# Design review: a nanobody against a Streptomyces DUF3168 protein

The starting design was a nanobody (VHH) that lay against strands and loops of a DUF3168 domain-containing protein from Streptomyces. All structures and binding effects described here were computed, not measured.

Target sequence: MSRITDAMEHLADRIRAGVDRPVTTDPRNVVAPCVLVPPPMLTPGGVACGGHKYRWRILVVGTPGARAELDPLGRLLDDVLEVLEDEGPGWTLAELVAFEPYDAGATEPSMAYQVEIEEYAP

Starting nanobody: QVQLQESGGGLVQAGGSLRLSCAASGSIIDADQVGWYRQAPGKEREFVAAILSGGPRVYADSVKGRFTISRDNAKNTVYLQMNSLKPEDTAVYYCAVSFLGSRYADYWGQGTQVTVSS

Backbone model:
Amino acid sequence: MSRITDAMEHLADRIRAGVDRPVTTDPRNVVAPCVLVPPPMLTPGGVACGGHKYRWRILVVGTPGARAELDPLGRLLDDVLEVLEDEGPGWTLAELVAFEPYDAGATEPSMAYQVEIEEYAP
Amino acid sequence: QVQLQESGGGLVQAGGSLRLSCAASGSIIDADQVGWYRQAPGKEREFVAAILSGGPRVYADSVKGRFTISRDNAKNTVYLQMNSLKPEDTAVYYCAVSFLGSRYADYWGQGTQVTVSS
Repeated sequence: MSRITDAMEHLADRIRAGVDRPVTTDPRNVVAPCVLVPPPMLTPGGVACGGHKYRWRILVVGTPGARAELDPLGRLLDDVLEVLEDEGPGWTLAELVAFEPYDAGATEPSMAYQVEIEEYAP
Repeated sequence: QVQLQESGGGLVQAGGSLRLSCAASGSIIDADQVGWYRQAPGKEREFVAAILSGGPRVYADSVKGRFTISRDNAKNTVYLQMNSLKPEDTAVYYCAVSFLGSRYADYWGQGTQVTVSS
């Protein structure tokens, strides 16, 4: 697997150990509520020679539909943030976003939190 | 290998619309993420919208319902349709594309200015 794919699975596995909802790296298989770990953005640089800075935007996706409530989403978010704080690599921003699934015509949009993470890797 | 060029920016009245285009010099059909970001003077660059691999779309809450991201793989172009524009949408808008595989690269455009007058 590529460096990026390994990193995605490693982050997903870490989060999966601390939450009671599915964690996926496959945006076509989002079954909300869940956590989605998309590919990161990379820039050169880091603490080691030849290192890289990873910028993640993971998604904590809430229940779709008109009766979706913020509090259950907030509790899932709290669990995710706690994992990132306790096990690493931390987080830099969590903001409410609108998530439109792959098959938007068949599935209603969800509230979600986009959690930004900056991580340095060799 | 991939160069991105934004176009479609300009001056528009509040309530108006603009359509931004991001033309790529190389194929982006296999891109894992394509997106739009913006930066207002004196502020940090902020997320606007993205299309993820597999098709889901994500929008900043501040643009939900007003902006639509799309792409045309045949034209190798990413679009941002911007409706109901507000003065706070004034910024330089940047297109970004990310790839996995043998290249780990983010490609960014030069940016296009959008100015919304009140």

Numbering runs sequentially along each chain, without an antibody scheme. Residues belong to the nanobody unless labelled as the target's.

In CDR2, R57 and Y59 formed backbone hydrogen bonds with target strand residues E100 and A98, while V58 rested against target L59 and V97. In CDR3, L100 met target I4 and P39, and D106 reached target M41 and L42. Framework residues, including Y37, F47 and W108, widened the interface.

Each step mutated the best design so far, called the reference, and was compared with it.

## 1. R57H and Y104W

With R57H in CDR2 and Y104W in CDR3, the modelled interaction got weaker. R57 had formed a salt bridge with target E100, and Y104 had touched target H52. The variant could not be placed reliably. Histidine, being shorter and mostly neutral, may have given up the charge pairing, but either mutation could have been responsible.

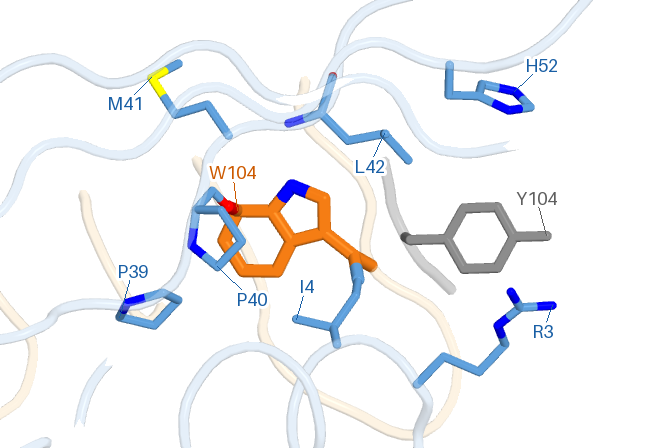
Y104W near target I4, L42 and H52, with the old side chain gray, the new one orange and target residues blue. Dashes in these pictures mark polar contacts in a single prediction; the text goes by what most predictions agree on, which may be fewer bonds.

## 2. L100V and D106E

The CDR3 pair L100V and D106E was predicted to bind more tightly and became the reference. The smaller valine kept leucine's contacts with target I4 and P39. Glutamate stayed against target M41 but exchanged a hydrogen bond to the backbone of target L42 for a salt bridge with target R55. Its extra reach may have helped, although neither mutation was tested alone.

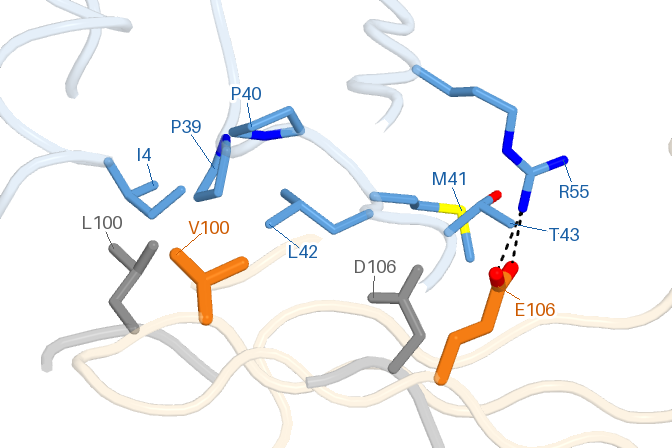
L100V and D106E with target I4, P39, M41, L42 and R55.

## 3. L52F and A105S

Combining L52F in CDR2 with A105S in CDR3 made the modelled interaction much weaker. L52 had only grazed target L36, P38, L59 and F99, and A105 had no lasting contact. No dependable binding geometry emerged, leaving the loss unexplained.

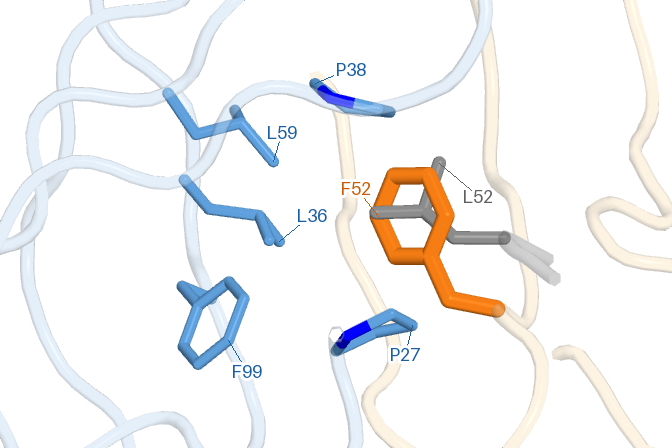
L52F among target P27, L36, P38, L59 and F99.

## 4. L52F and R103G

Paired instead with R103G in CDR3, L52F was predicted to bind more weakly than the reference. The ring reached target P27, P38 and L59, while position 103 had no stable partner before or after. Elsewhere, E106 lost its salt bridge with target R55. Added nonpolar contact was evidently not enough to carry the pair.

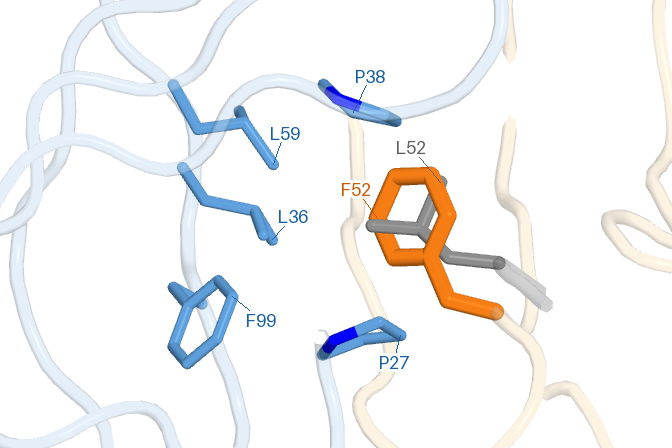
L52F beside target P27, P38 and L59.

## 5. L52G and Y59N

The CDR2 mutations L52G and Y59N greatly weakened predicted binding. Y59 had lain against target E100 while its backbone bonded to target A98. The variant's position was uncertain, but removing both a leucine side chain and an aromatic ring may have deprived the strand pairing of support.

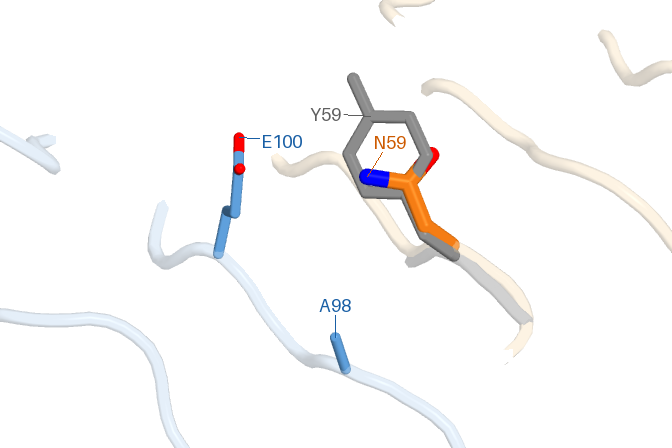
Y59N with target A98 and E100, the variant overlaid on the earlier design's pose.

## 6. R57H and V100Y

A variant carrying R57H and V100Y was predicted to bind much more weakly. In the reference, R57 bonded to target E100 through its backbone, and V100 sat against target I4 and P39. Tyrosine may have been too bulky for a site that accepted leucine and valine, but without a reliable placement, its effect could not be separated from histidine's.

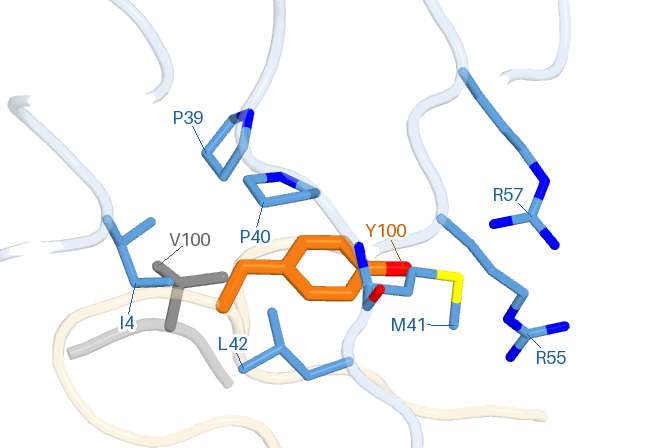
V100Y near target I4, P39 and M41, superimposed on the earlier design's pose.

## 7. S98I

S98I alone, in CDR3, made the modelled interaction much stronger and was carried forward. Serine had touched target M41, whereas isoleucine covered target P39 as well. A branched hydrocarbon probably suited this nonpolar loop surface better than a small hydroxyl did.

Contacts also shifted elsewhere. L52 and S53 settled against target P27, and Y104 gained a hydrogen bond to the backbone of target P40. E106 lost its salt bridge with target R55, suggesting that this pairing was dispensable.

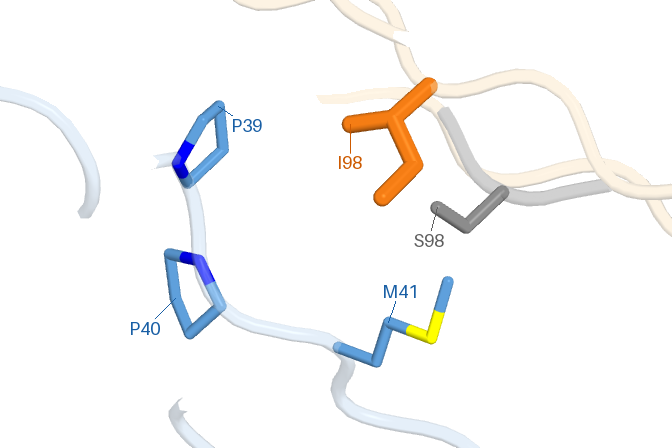
S98I beside target P39, P40 and M41.

## 8. Q33T

Predicted binding weakened with Q33T in CDR1. Glutamine had brushed target P38, P39 and M41, but the shorter threonine made no consistent contact, and I98 lost touch with target P39. Position 33 may therefore have helped to seat the isoleucine.

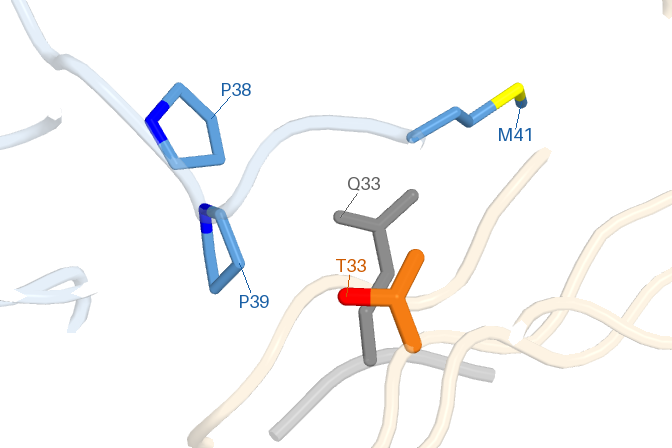
Q33T with target P38, P39 and M41.

## 9. I98F and E106T

Together, I98F and E106T left the modelled interaction far weaker. Both new residues still met target M41, but position 98 lost target P39, and position 106 lost the hydrogen bond that glutamate by then made to the backbone of target L42. S53 also parted from target P27. A flat ring may have fitted the loop poorly, or threonine may have been too short.

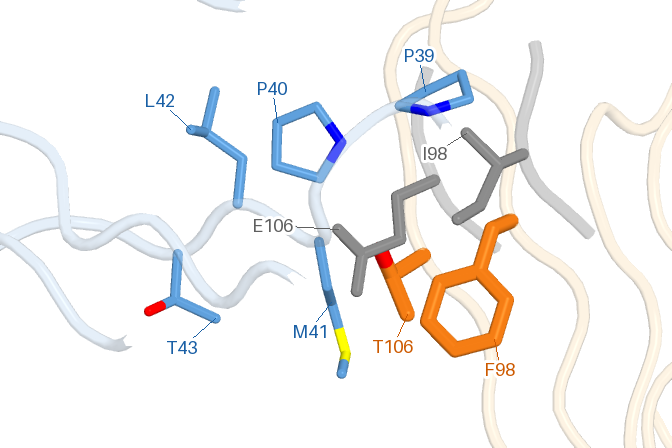
I98F and E106T along target P39, M41 and L42.

## 10. L52M and R57N

With L52M and R57N in CDR2, the nanobody was predicted to bind far more weakly. L52 had contacted target P27, and R57 had held target E100 by both a backbone hydrogen bond and a salt bridge. The new contacts could not be established. Loss of the positive charge, shared with the histidine variants, was one plausible cause.

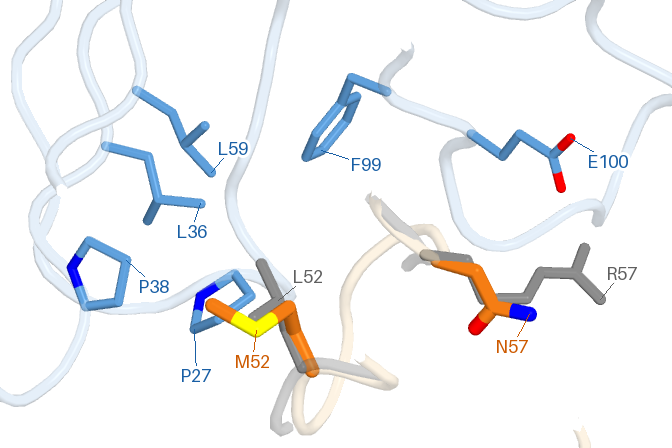
L52M and R57N near target P27, F99 and E100, laid onto the earlier design's pose.

## 11. L52F

On its own, L52F left the modelled interaction essentially unchanged, and the reference kept leucine. Phenylalanine retained target P27 and added target L36, P38 and L59, while S53 lost target P27. The hydrophobic patch apparently had room for a ring in this background, but filling it brought no net gain.

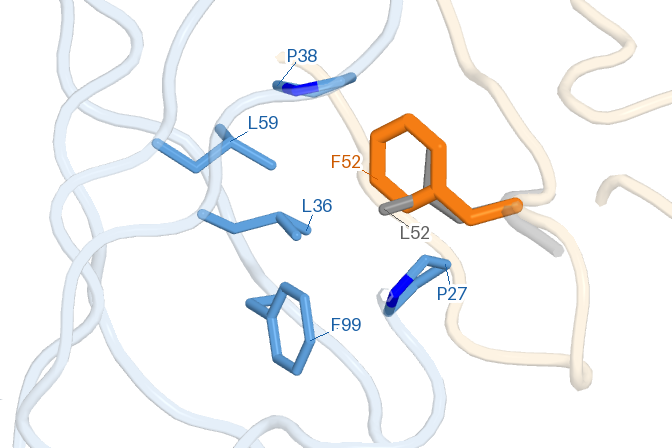
L52F with target P27, L36, P38 and L59.

## 12. Y59F and E106Y

Y59F with E106Y weakened the modelled interaction sharply. F59 preserved the backbone bond to target A98 and the contact with target E100. Y106 stayed on target M41 but lost the hydrogen bond to target L42, and I98 came away from target M41. This pointed to the bulky residue at 106, without clearing Y59F.

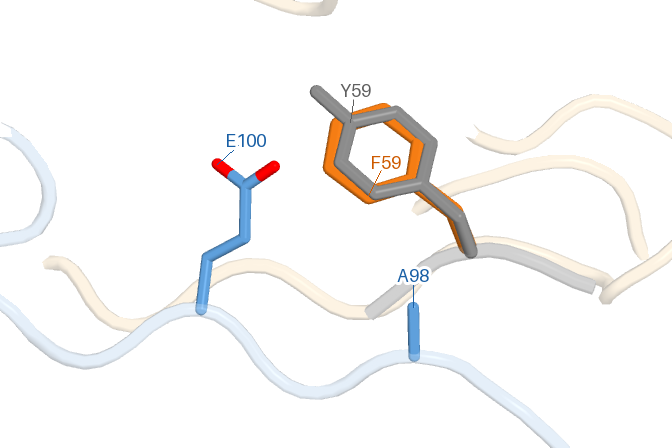
Y59F beside target A98 and E100.

## 13. L52G and S53G

The adjacent CDR2 mutations L52G and S53G gave much weaker predicted binding. Both original residues had leaned on target P27, and the variant found no well-defined position. Consecutive glycines removed those side chains and may also have loosened the loop leading into the strand pairing.

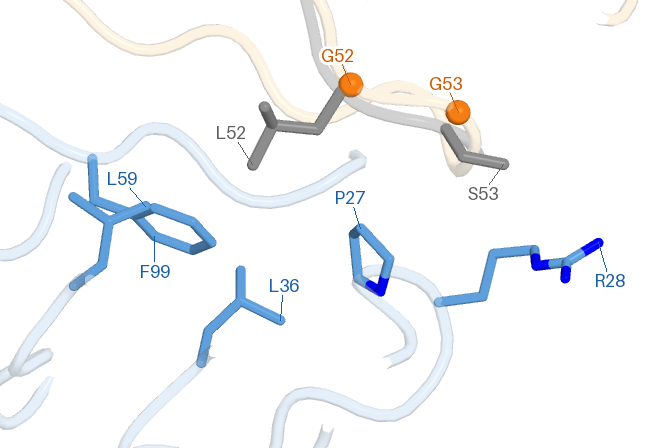
L52G and S53G near target P27 and R28, overlaid on the earlier design's pose.

## 14. A105S

A105S by itself was predicted to bind more weakly. Neither alanine nor serine held a contact with the target, yet I98 lost target P39. An indirect change in the shape of CDR3 was possible, though the contacts did not show how.

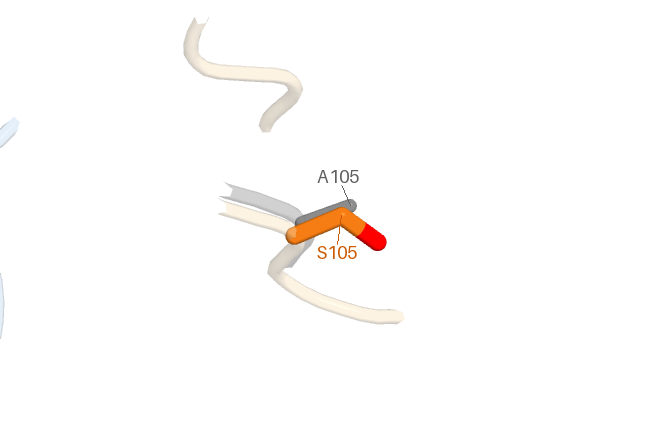
A105S, with no target residue near enough to be drawn.

## 15. L52I and S102D

After L52I in CDR2 and S102D in CDR3, the modelled interaction got much weaker. I52 kept target P27 and added target P38, while position 102 still only skimmed target S2. Y37 gained packing and a hydrogen bond with target R57, and Y104 bonded to the backbone of target L42. However, S53 lost target P27 and I98 lost target P39, which may have outweighed those gains.

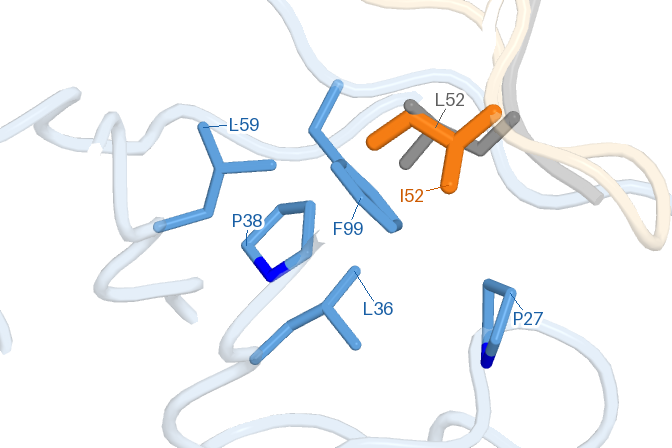
L52I among target P27, L36, P38, L59 and F99.

## 16. Q33W and R103G

The variant with Q33W and R103G was predicted to bind more tightly, and both mutations entered the reference. Where glutamine had made only glancing contacts, tryptophan lay against target M41 and R57. Its broad ring is well suited to both methionine and arginine. Position 103 remained without a steady partner, and V58 lost a contact with target F99. The contacts suggested tryptophan as the cause, but glycine could have contributed through loop shape.

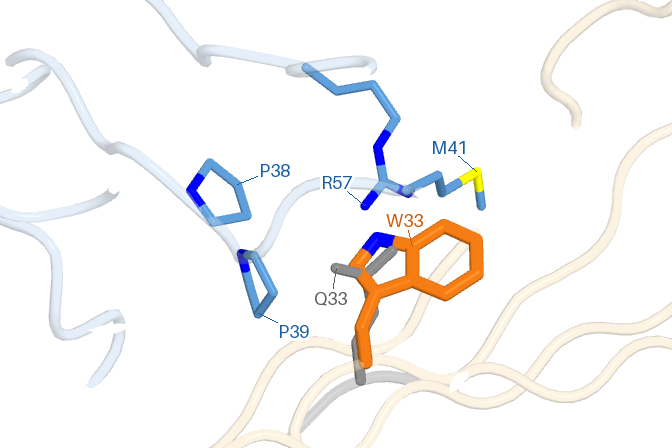
Q33W with target P38, P39, M41 and R57.

## 17. E106W

E106W made the modelled interaction far weaker and was not kept. Glutamate had rested on target M41 and bonded to the backbone of target L42. The variant could not be positioned with confidence. Tryptophan probably crowded the site, and it lacked the carboxylate to accept that hydrogen bond.

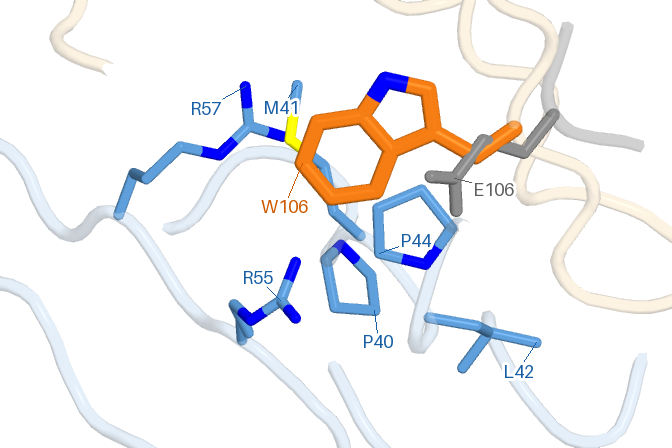
E106W near target M41, L42 and R55, superimposed on the earlier design's pose.

## The final design

The best design came from step 16. It carried Q33W, S98I, L100V, R103G and D106E, had a confidently modelled interface, and was predicted to bind much more tightly than the starting nanobody.

Final nanobody: QVQLQESGGGLVQAGGSLRLSCAASGSIIDADWVGWYRQAPGKEREFVAAILSGGPRVYADSVKGRFTISRDNAKNTVYLQMNSLKPEDTAVYYCAVIFVGSGYAEYWGQGTQVTVSS

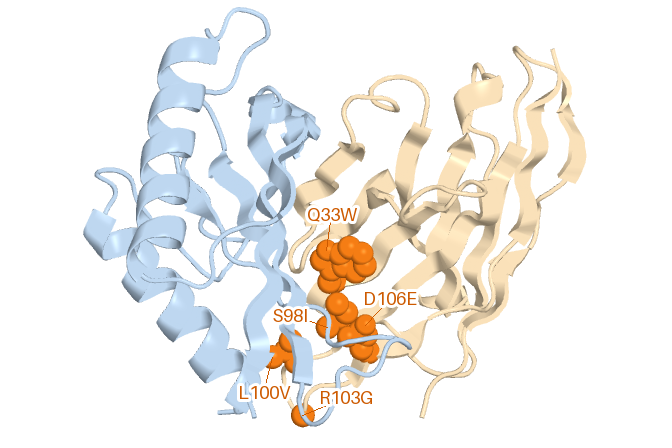
The final complex, with the target pale blue, the nanobody pale orange and side chains that differ from the start as orange spheres.

## What this target wants from a binder

The predictions favored nonpolar coverage of target P39 and M41. Isoleucine at 98 was the only mutation that helped in isolation, and several weaker variants lost one of its contacts. Around it, the best design placed a large aromatic at 33, a compact aliphatic at 100, and framework Y37 and W108. Y104 and an acidic residue at 106 supplied hydrogen bonds to the same target loop's backbone.

Along the target strand from L96 to E100, the predictions favored keeping the backbone pairing of R57, Y59 and D61, with a positive charge at 57 and a ring at 59, although those side-chain preferences rested on paired mutations. L52 and S53 covered target P27, and phenylalanine at 52 offered no advantage.

The models argued against threonine at 33, serine at 105 and tryptophan at 106. In combinations, they also disfavored glycine at 52 or 53, aromatics at 98 or 100, and threonine or tyrosine at 106. Extra contacts alone did not ensure tighter predicted binding, particularly when existing ones were lost.